Side-Chain Changes in a Nanobody Against a Bacterial Cupin

The target was a bacterial cupin type-2 domain-containing protein.

Target sequence: MKKAELEQVKEFKNSDSCVALEYPLDDKDINAAVIKLDGRYPERGRAVNTDCKEMGYVIEGSGKLVIEDKTVELKKGDVVLIEAGEKYYLEGNLIMFVPCTPAWTPEQHKLVP

Starting nanobody, numbered sequentially along the chain: QVQLQESGGGLVQAGGSLRLSCAASGSISKYNSMDWDRQAPGKQRELVATIFKDGTADYADSVKGRFTISRDNAKNTVYLQMNSLKPEDTAVYYCNAVKVVGWGNFLQYWGQGTQVTVSS

Modelled complex:
């Protein structure tokens, strides 16, 4: 088994609107972060994961997920699953627990129009 | 930190073509993507084309089929070939380099921009 304590988490402020709390589990099959959003991610265009599925559990707040041809409302307690290859953006005031499988890596994450 | 300088902008008639260049002060092969953005007067900046490390590219719907992004890693230069230009393509075009450093965490390095004006 593996455990990461809150004190081991590094907080990365991506922008004024998006902060990631990355948990250092060092596992190739699954990893996770807590994402704090107050605005839009990404700030322009959309994001896509080429390799991993991205699940989001809404801990607090509300917002929307715009994904491919759909707009999906998000509220506290909701779960959403973004498949590999789906182009999306998030907008709102949200705190989300975001596990990914296989593990999220920078190399597979793209920013697209 | 890379420095980027755009060139090749200018005035062109509708239906015409223009090629933009973006010269980098260092290696471009280490960035996750090299992008072209544009900003028309009174509008927000729009991502129009991106080229990734593996050489694949993606485009905004408004330019798909008309614009082609390419790069020459040996010359540390990125290009935007713009064909079948329309008056709505009038904007300042910015080159930028993107480094993904973590979950939701990006570093972006921007050029100064080059003006493209398409007359009807």
């Amino acid at each position: 088994m593996k455990k990461a304590e809150l004190e081991q988490v590094k907080e990365f402020k991506n922008s004024d609107s998006c902060v990631a709390l990355e948990y250092p589990l060092d596992d190739k099959d699954i990893n996770a972060a807590v994402i704090k959003l107050d605005g839009r991610y990404p700030e322009r265009g959309r994001a896509v994961n080429t390799d991993c599925k991205e699940m989001g559990y809404v801990i607090e707040g509300s917002g929307k997920l715009v994904i491919e041809d759909k707009t999906v409302e998000l509220k506290k307690g909701d779960v959403v699953l973004i498949e590999a290859g789906e182009k999306y953006y998030l907008e709102g005031n949200l705190i989300m627990f975001v596990p990914c499988t296989p593990a999220w890596t920078p190399e597979q994450h793209k920013l697209v129009p | 930190q890379v420095q980027l300088q755009e060139s090749g902008g200018g005035l062109v008639q509708a239906g015409g073509s223009l090629r933009l260049s973006c010269a980098a002060s260092g290696s471009i092969s280490k960035y996750n993507s090299m992008d072209w953005d544009r900003q028309a007067p009174g509008k927000q900046r729009e991502l129009v084309a991106t080229i990734f490390k593996d050489g694949t590219a993606d485009y905004a719907d408004s330019v798909k089929g008309r614009f082609t992004i390419s790069r020459d890693n040996a010359k540390n230069t990125v290009y935007l070939q713009m064909n079948s230009l329309k008056p709505e393509d009038t904007a300042v075009y910015y080159c930028n380099a993107v480094k993904v450093v973590g979950w939701g965490n990006f570093l972006q390095y921007w050029g100064q921009g080059t003006q493209v004006t398409v007359s009807s």

All structures and binding effects described here were predicted by computer, and none was measured in a laboratory.

Round 1. We begin with tyrosine in place of Thr50, a residue in the binder's CDR2 that rested against the target's Pro113. What this change produced was far weaker predicted binding. The variant could not be placed on the target with confidence, so there were no new contacts to read. Perhaps a site that suited a small threonine had no room for an aromatic ring.

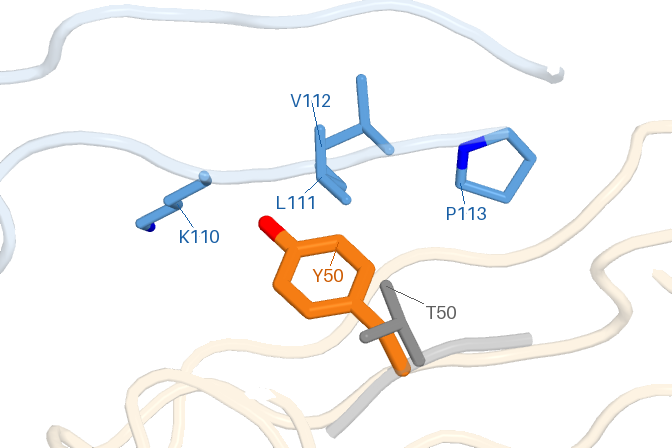
Tyrosine in place of Thr50 near target Lys110, Leu111, Val112 and Pro113, with the old side chain gray, the new one orange and the target's residues blue. Here and below, any dashes link polar atoms that lie close in one sampled model; the discussion ignores those that don't recur across predictions.

Round 2. Further along CDR2 came phenylalanine in place of Tyr59, which only grazed the target's Pro113. With this change, the modelled complex was about as stable as before. Phenylalanine made the same glancing contact, suggesting that the tyrosine hydroxyl had contributed little. The starting design stayed.

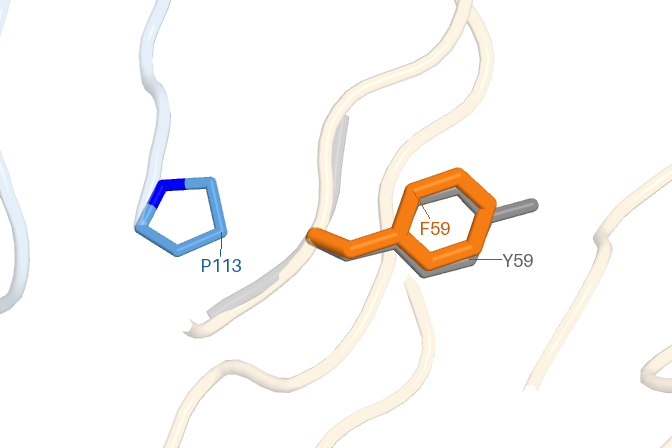
Phenylalanine in place of Tyr59, with target Pro113.

Round 3. Next door, the change was tryptophan in place of Asp58. This aspartate formed a salt bridge with the target's Lys87 and lay against its Pro113. The predicted interaction suffered badly, and no reliable arrangement of the complex emerged. Tryptophan removed the negative charge and added considerable bulk, and either could have been responsible.

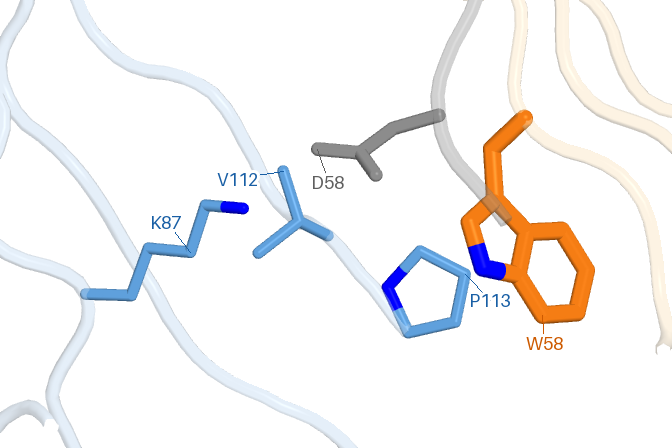
Tryptophan in place of Asp58, with target Lys87, Val112 and Pro113.

Round 4. In CDR3, the change was methionine in place of Trp103. The tryptophan nestled among the target's Glu22, Asn31, Ala32, Ala33, Ile35, Val98, Cys100 and Trp104, and its backbone hydrogen-bonded to Glu22. Predicted affinity came out roughly even. Methionine kept the backbone bond and still touched Glu22, Ala33, Val98 and Trp104, so a flexible, nonpolar chain apparently filled enough of this pocket. A tie did not displace the best design so far, and tryptophan remained.

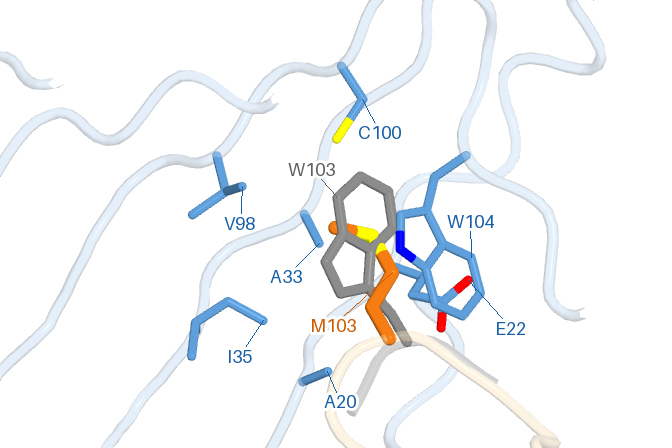
Methionine in place of Trp103, with target residues including Glu22, Ala33, Val98 and Trp104.

Round 5. Three CDR3 changes came together: tyrosine in place of Asn96, leucine in place of Val100 and leucine in place of Phe106. On the target, Asn96 had brushed Arg44, Val100 had touched Pro106, and Phe106 had lain against Tyr41, His109 and Leu111. Computed binding strength seemed level with the best design so far. Tyr96 now leaned on Arg44, Leu100 met His109 and Leu111, and Leu106 kept only Leu111. The binder's Trp103 also gained contact with Phe12 and a hydrogen bond to Glu22. Gains may have offset losses, but the effects could not be separated, and none of the changes was kept.

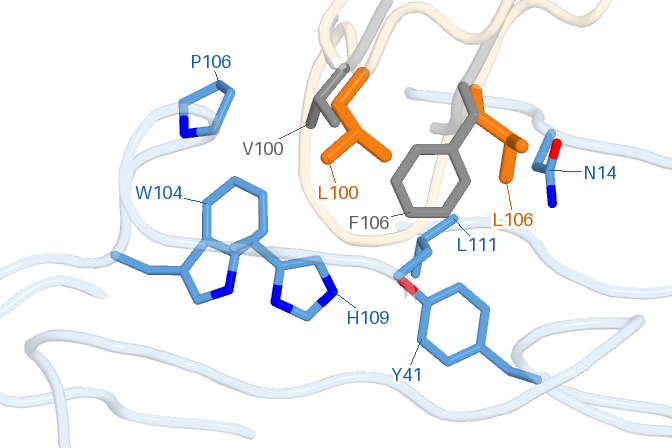
Leucines in place of Val100 and Phe106, with target residues including Tyr41, Pro106, His109 and Leu111.

Round 6. Also in CDR3 came aspartate in place of Gln108, which had made only faint contact with the target's Arg44. The takeaway was that predicted binding improved. Asp108 formed a salt bridge with that arginine, which the binder's Asp35 and Asp37 had already engaged in the starting design. The likely reason was that a carboxylate complemented the positive charge better than a neutral amide did. This variant became the best design so far.

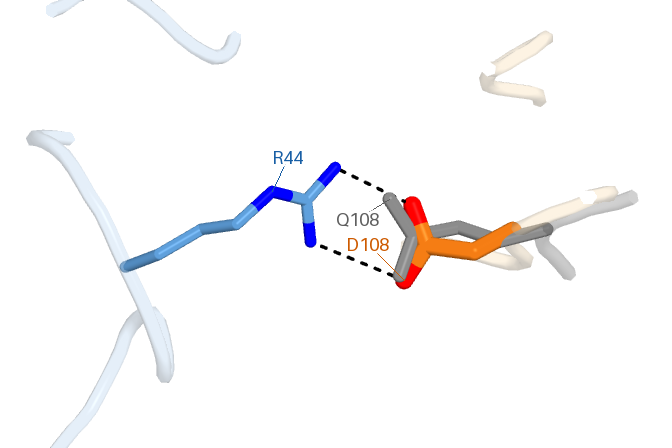
Aspartate in place of Gln108, with target Arg44.

Round 7. This round combined arginine in place of Gly104, arginine in place of Phe106 and glutamine in place of Asp108. The glycine's backbone had bonded to the target's Asn14, and the aspartate had paired with Arg44. The phenylalanine had a backbone bond to Asn14 and touched Tyr41, Pro42, His109, Lys110 and Leu111. What the combination produced was much weaker modelled binding. Arg104 met Cys18, Ile35 and Tyr41 and formed a salt bridge with Glu54. Arg106 paired with Glu43 but kept only Leu111 of its old partners, while Gln108 scarcely reached Arg44. The new salt bridges apparently failed to repay the lost interactions, though no single change could be blamed.

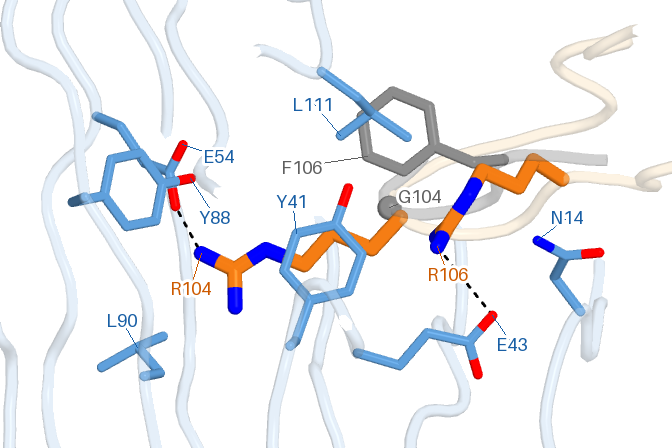
Arginines in place of Gly104 and Phe106, with target residues including Asn14, Tyr41, Glu43, Glu54 and Leu111.

Round 8. Back in CDR2, the change was tyrosine in place of Asp58, the partner of the target's Lys87 and Pro113. Once the binder carried it, the complex was predicted to be less stable. The ring lay against Lys87 and Val112, but the salt bridge was gone, and the binder's Val100 and Trp103 lost some of their contacts. Taken with the tryptophan result, this suggested that an uncharged aromatic group suited the site poorly. Aspartate stayed.

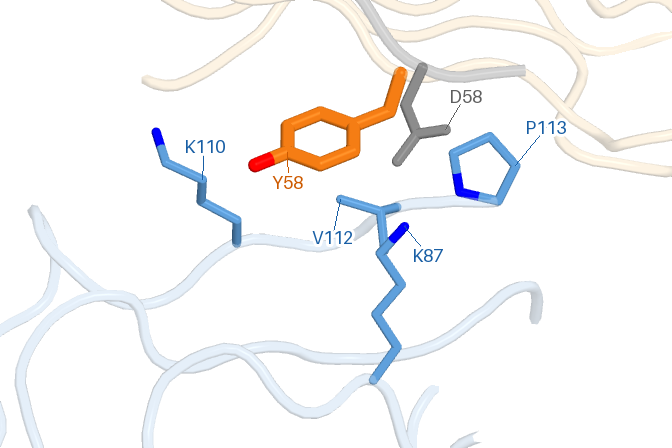
Tyrosine in place of Asp58, with target Lys87, Lys110, Val112 and Pro113.

Round 9. Here the changes were tyrosine in place of Phe52 in CDR2, with proline in place of Asn105 and glutamine in place of Asp108 in CDR3. On the target, Phe52 had touched Lys110 and Val112, Asn105 had touched Asn14 and bonded to the Lys13 backbone, and Asp108 had paired with Arg44. The computed interaction was essentially unaffected. Tyr52 kept Lys110 and hydrogen-bonded to the Leu111 backbone, Pro105 lay along Phe12, Lys13 and Asn14, and Gln108 hydrogen-bonded to Arg44. These contacts may have compensated for losing the salt bridges at 108 and, indirectly, at 58. The set was not carried forward.

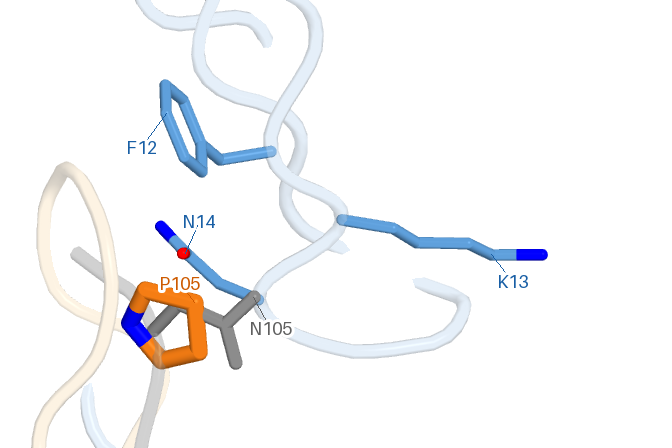
Proline in place of Asn105, with target Phe12, Lys13 and Asn14.

Round 10. The next set was serine in place of Lys30 in CDR1, with threonine in place of Val101 and glutamate in place of Asn105 in CDR3. Lys30 had no lasting contact with the target, Val101 grazed its Phe12, and Asn105 engaged its Lys13 backbone and Asn14. This variant brought a gain in predicted affinity. Ser30 remained clear of the target, Thr101 skimmed its Trp104, and Glu105 lay against Asn14 and bonded to it through the backbone. The binder's Trp103 gained contact with Phe12 and hydrogen bonds to Asn14 and Glu22, although some other CDR3 contacts disappeared. The loop may have settled more favorably, but the credit belonged to the set as a whole, and all three changes were carried forward.

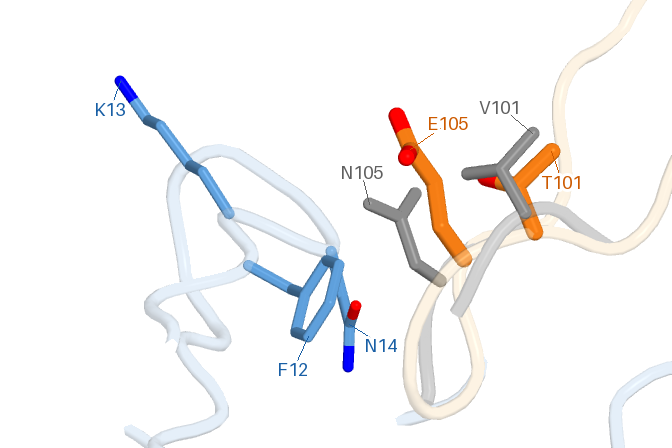
Glutamate in place of Asn105 and threonine in place of Val101, with target Phe12, Lys13 and Asn14.

Round 11. Arginine in place of Phe106 now came on its own. The ring had sat among the target's Tyr41, Pro42, His109, Lys110 and Leu111. Predicted binding strength seemed lower than for the best design so far. Arginine retained only Leu111, and despite new polar contacts elsewhere, the framework lost the Asp37 salt bridge to Arg44 and the Leu47 contacts with Leu111 and Val112. A charged chain was probably a poor substitute on this largely nonpolar patch, and phenylalanine stayed.

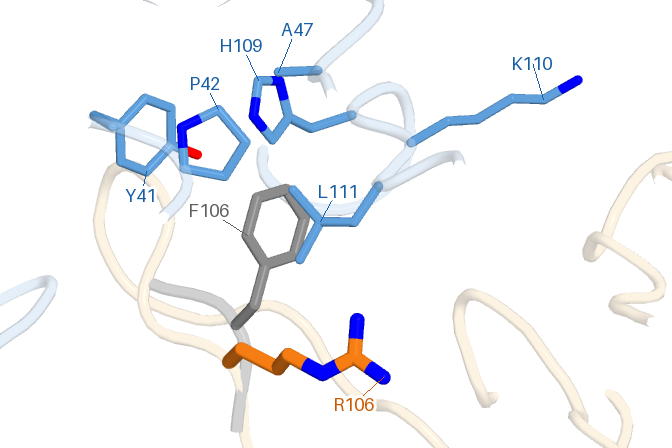
Arginine in place of Phe106, with target residues including Tyr41, Pro42, His109, Lys110 and Leu111.

Round 12. The change was glutamate in place of Asp58, which still paired with the target's Lys87 and touched its Pro113. The upshot was that predicted binding held steady. Glutamate preserved the salt bridge and rested on Val112 instead of Pro113. The site therefore seemed to accept either acid, in contrast to the aromatic residues. Aspartate was retained.

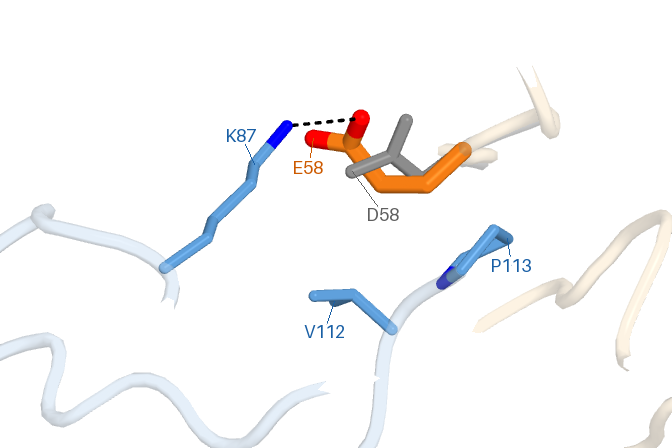
Glutamate in place of Asp58, with target Lys87, Val112 and Pro113.

Round 13. The same substitution came in CDR3, with glutamate in place of Asp108, the salt-bridge partner of the target's Arg44. What it produced was tighter predicted binding. Glutamate formed the same bridge, so the contacts alone did not explain the gain. Its extra methylene may have allowed a more comfortable approach to the arginine. This became the best design so far.

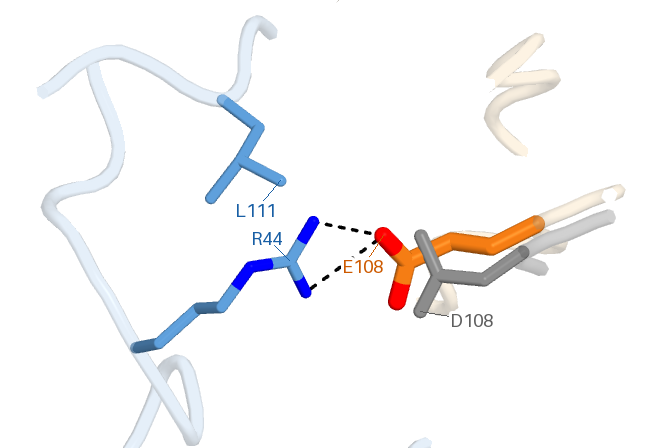
Glutamate in place of Asp108, with target Arg44 and Leu111.

Round 14. Next came leucine in place of Gly102, a CDR3 residue that lightly touched the target's Phe12, Trp104 and Pro106. With this change, the modelled complex was far less stable. Leucine made fuller contact with Phe12 and Pro106, while the binder's Glu105 lost its backbone bond to Asn14. Those differences hardly accounted for so large a drop. Glycine can adopt backbone angles that other residues resist, and the loop may have needed that freedom or simply the space. Glycine stayed.

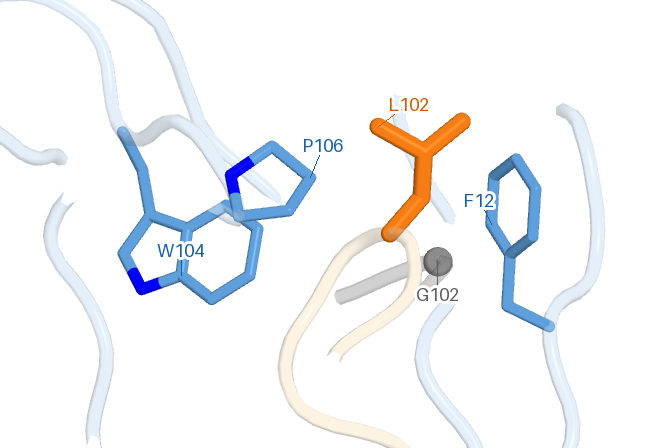
Leucine in place of Gly102, with target Phe12, Trp104 and Pro106.

Round 15. The change here was isoleucine in place of Glu105, which touched the target's Asn14 and bonded to it through the backbone. The predicted interaction was little affected. Isoleucine kept that bond and spread along Phe12, Lys13 and Asn14, while the binder's Trp103 lost its hydrogen bond to Glu22. A negative charge thus seemed dispensable here, plausibly because the backbone supplied the bond. Glutamate remained.

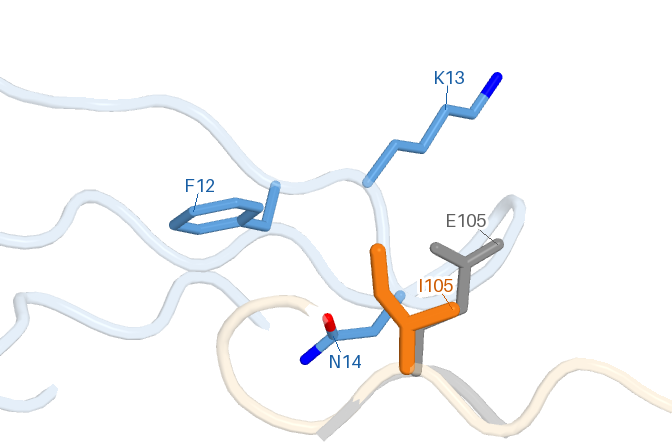
Isoleucine in place of Glu105, with target Phe12, Lys13 and Asn14.

Round 16. This round put alanine in place of Phe106, whose ring met the target's Tyr41, Pro42, His109, Lys110 and Leu111. The variant showed a large loss of predicted affinity. Alanine hardly reached Leu111, and the binder also lost the contact of Leu47 with Leu111 and the backbone bond of Gly104 to Tyr41. New contacts elsewhere did not compensate. A methyl group probably left the patch unfilled, and the change was not kept.

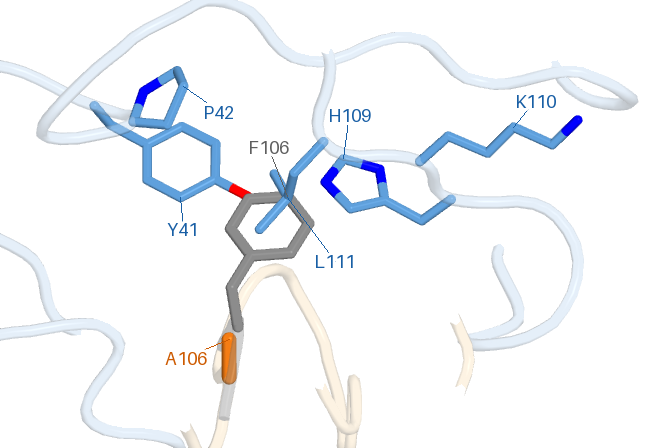
Alanine in place of Phe106, with target Tyr41, Pro42, His109, Lys110 and Leu111.

The best design overall was the one from round 13, carrying Ser30, Thr101, Glu105 and Glu108. It was predicted to bind far better than the starting nanobody, and its interface was modelled with confidence.

Final sequence: QVQLQESGGGLVQAGGSLRLSCAASGSISSYNSMDWDRQAPGKQRELVATIFKDGTADYADSVKGRFTISRDNAKNTVYLQMNSLKPEDTAVYYCNAVKVTGWGEFLEYWGQGTQVTVSS

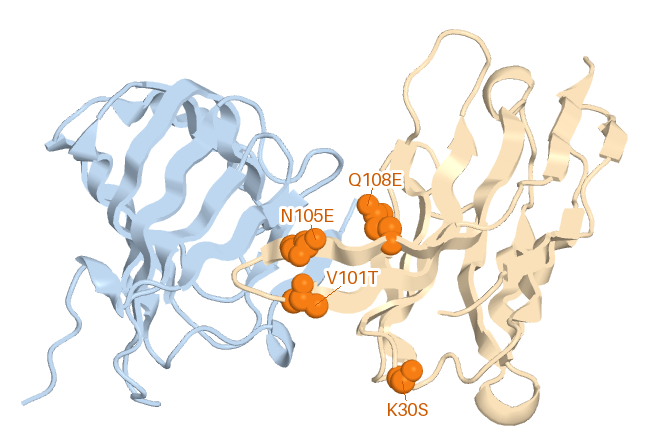
The whole final complex, with the target pale blue, the binder pale orange and the side chains that differ from the start as orange spheres.

So what did this target want from a binder? The predictions favored acids facing its basic residues. The target's Arg44 was met by the binder's Asp37, Trp110 and position 108, where glutamate did better than aspartate and aspartate better than glutamine. The target's Lys87 was served equally well by either acid at binder position 58.

The predictions also favored substantial nonpolar side chains at binder positions 103 and 106. Tryptophan or methionine suited the pocket around the target's Ala33 and Trp104. Phenylalanine at 106 covered the patch around the target's Tyr41 and Leu111, with leucine tolerated in combination with other changes. The binder's Leu47, Phe52 and Val100 added contacts along the target's C-terminal stretch, and the CDR3 backbone bonded to the target's Asn14 and Tyr41, with latitude in the side chain at 105.

What the predictions disfavored was tyrosine at binder position 50, aromatic rings at 58, arginine or alanine at 106, and leucine in place of Gly102, even though that leucine touched the target more fully.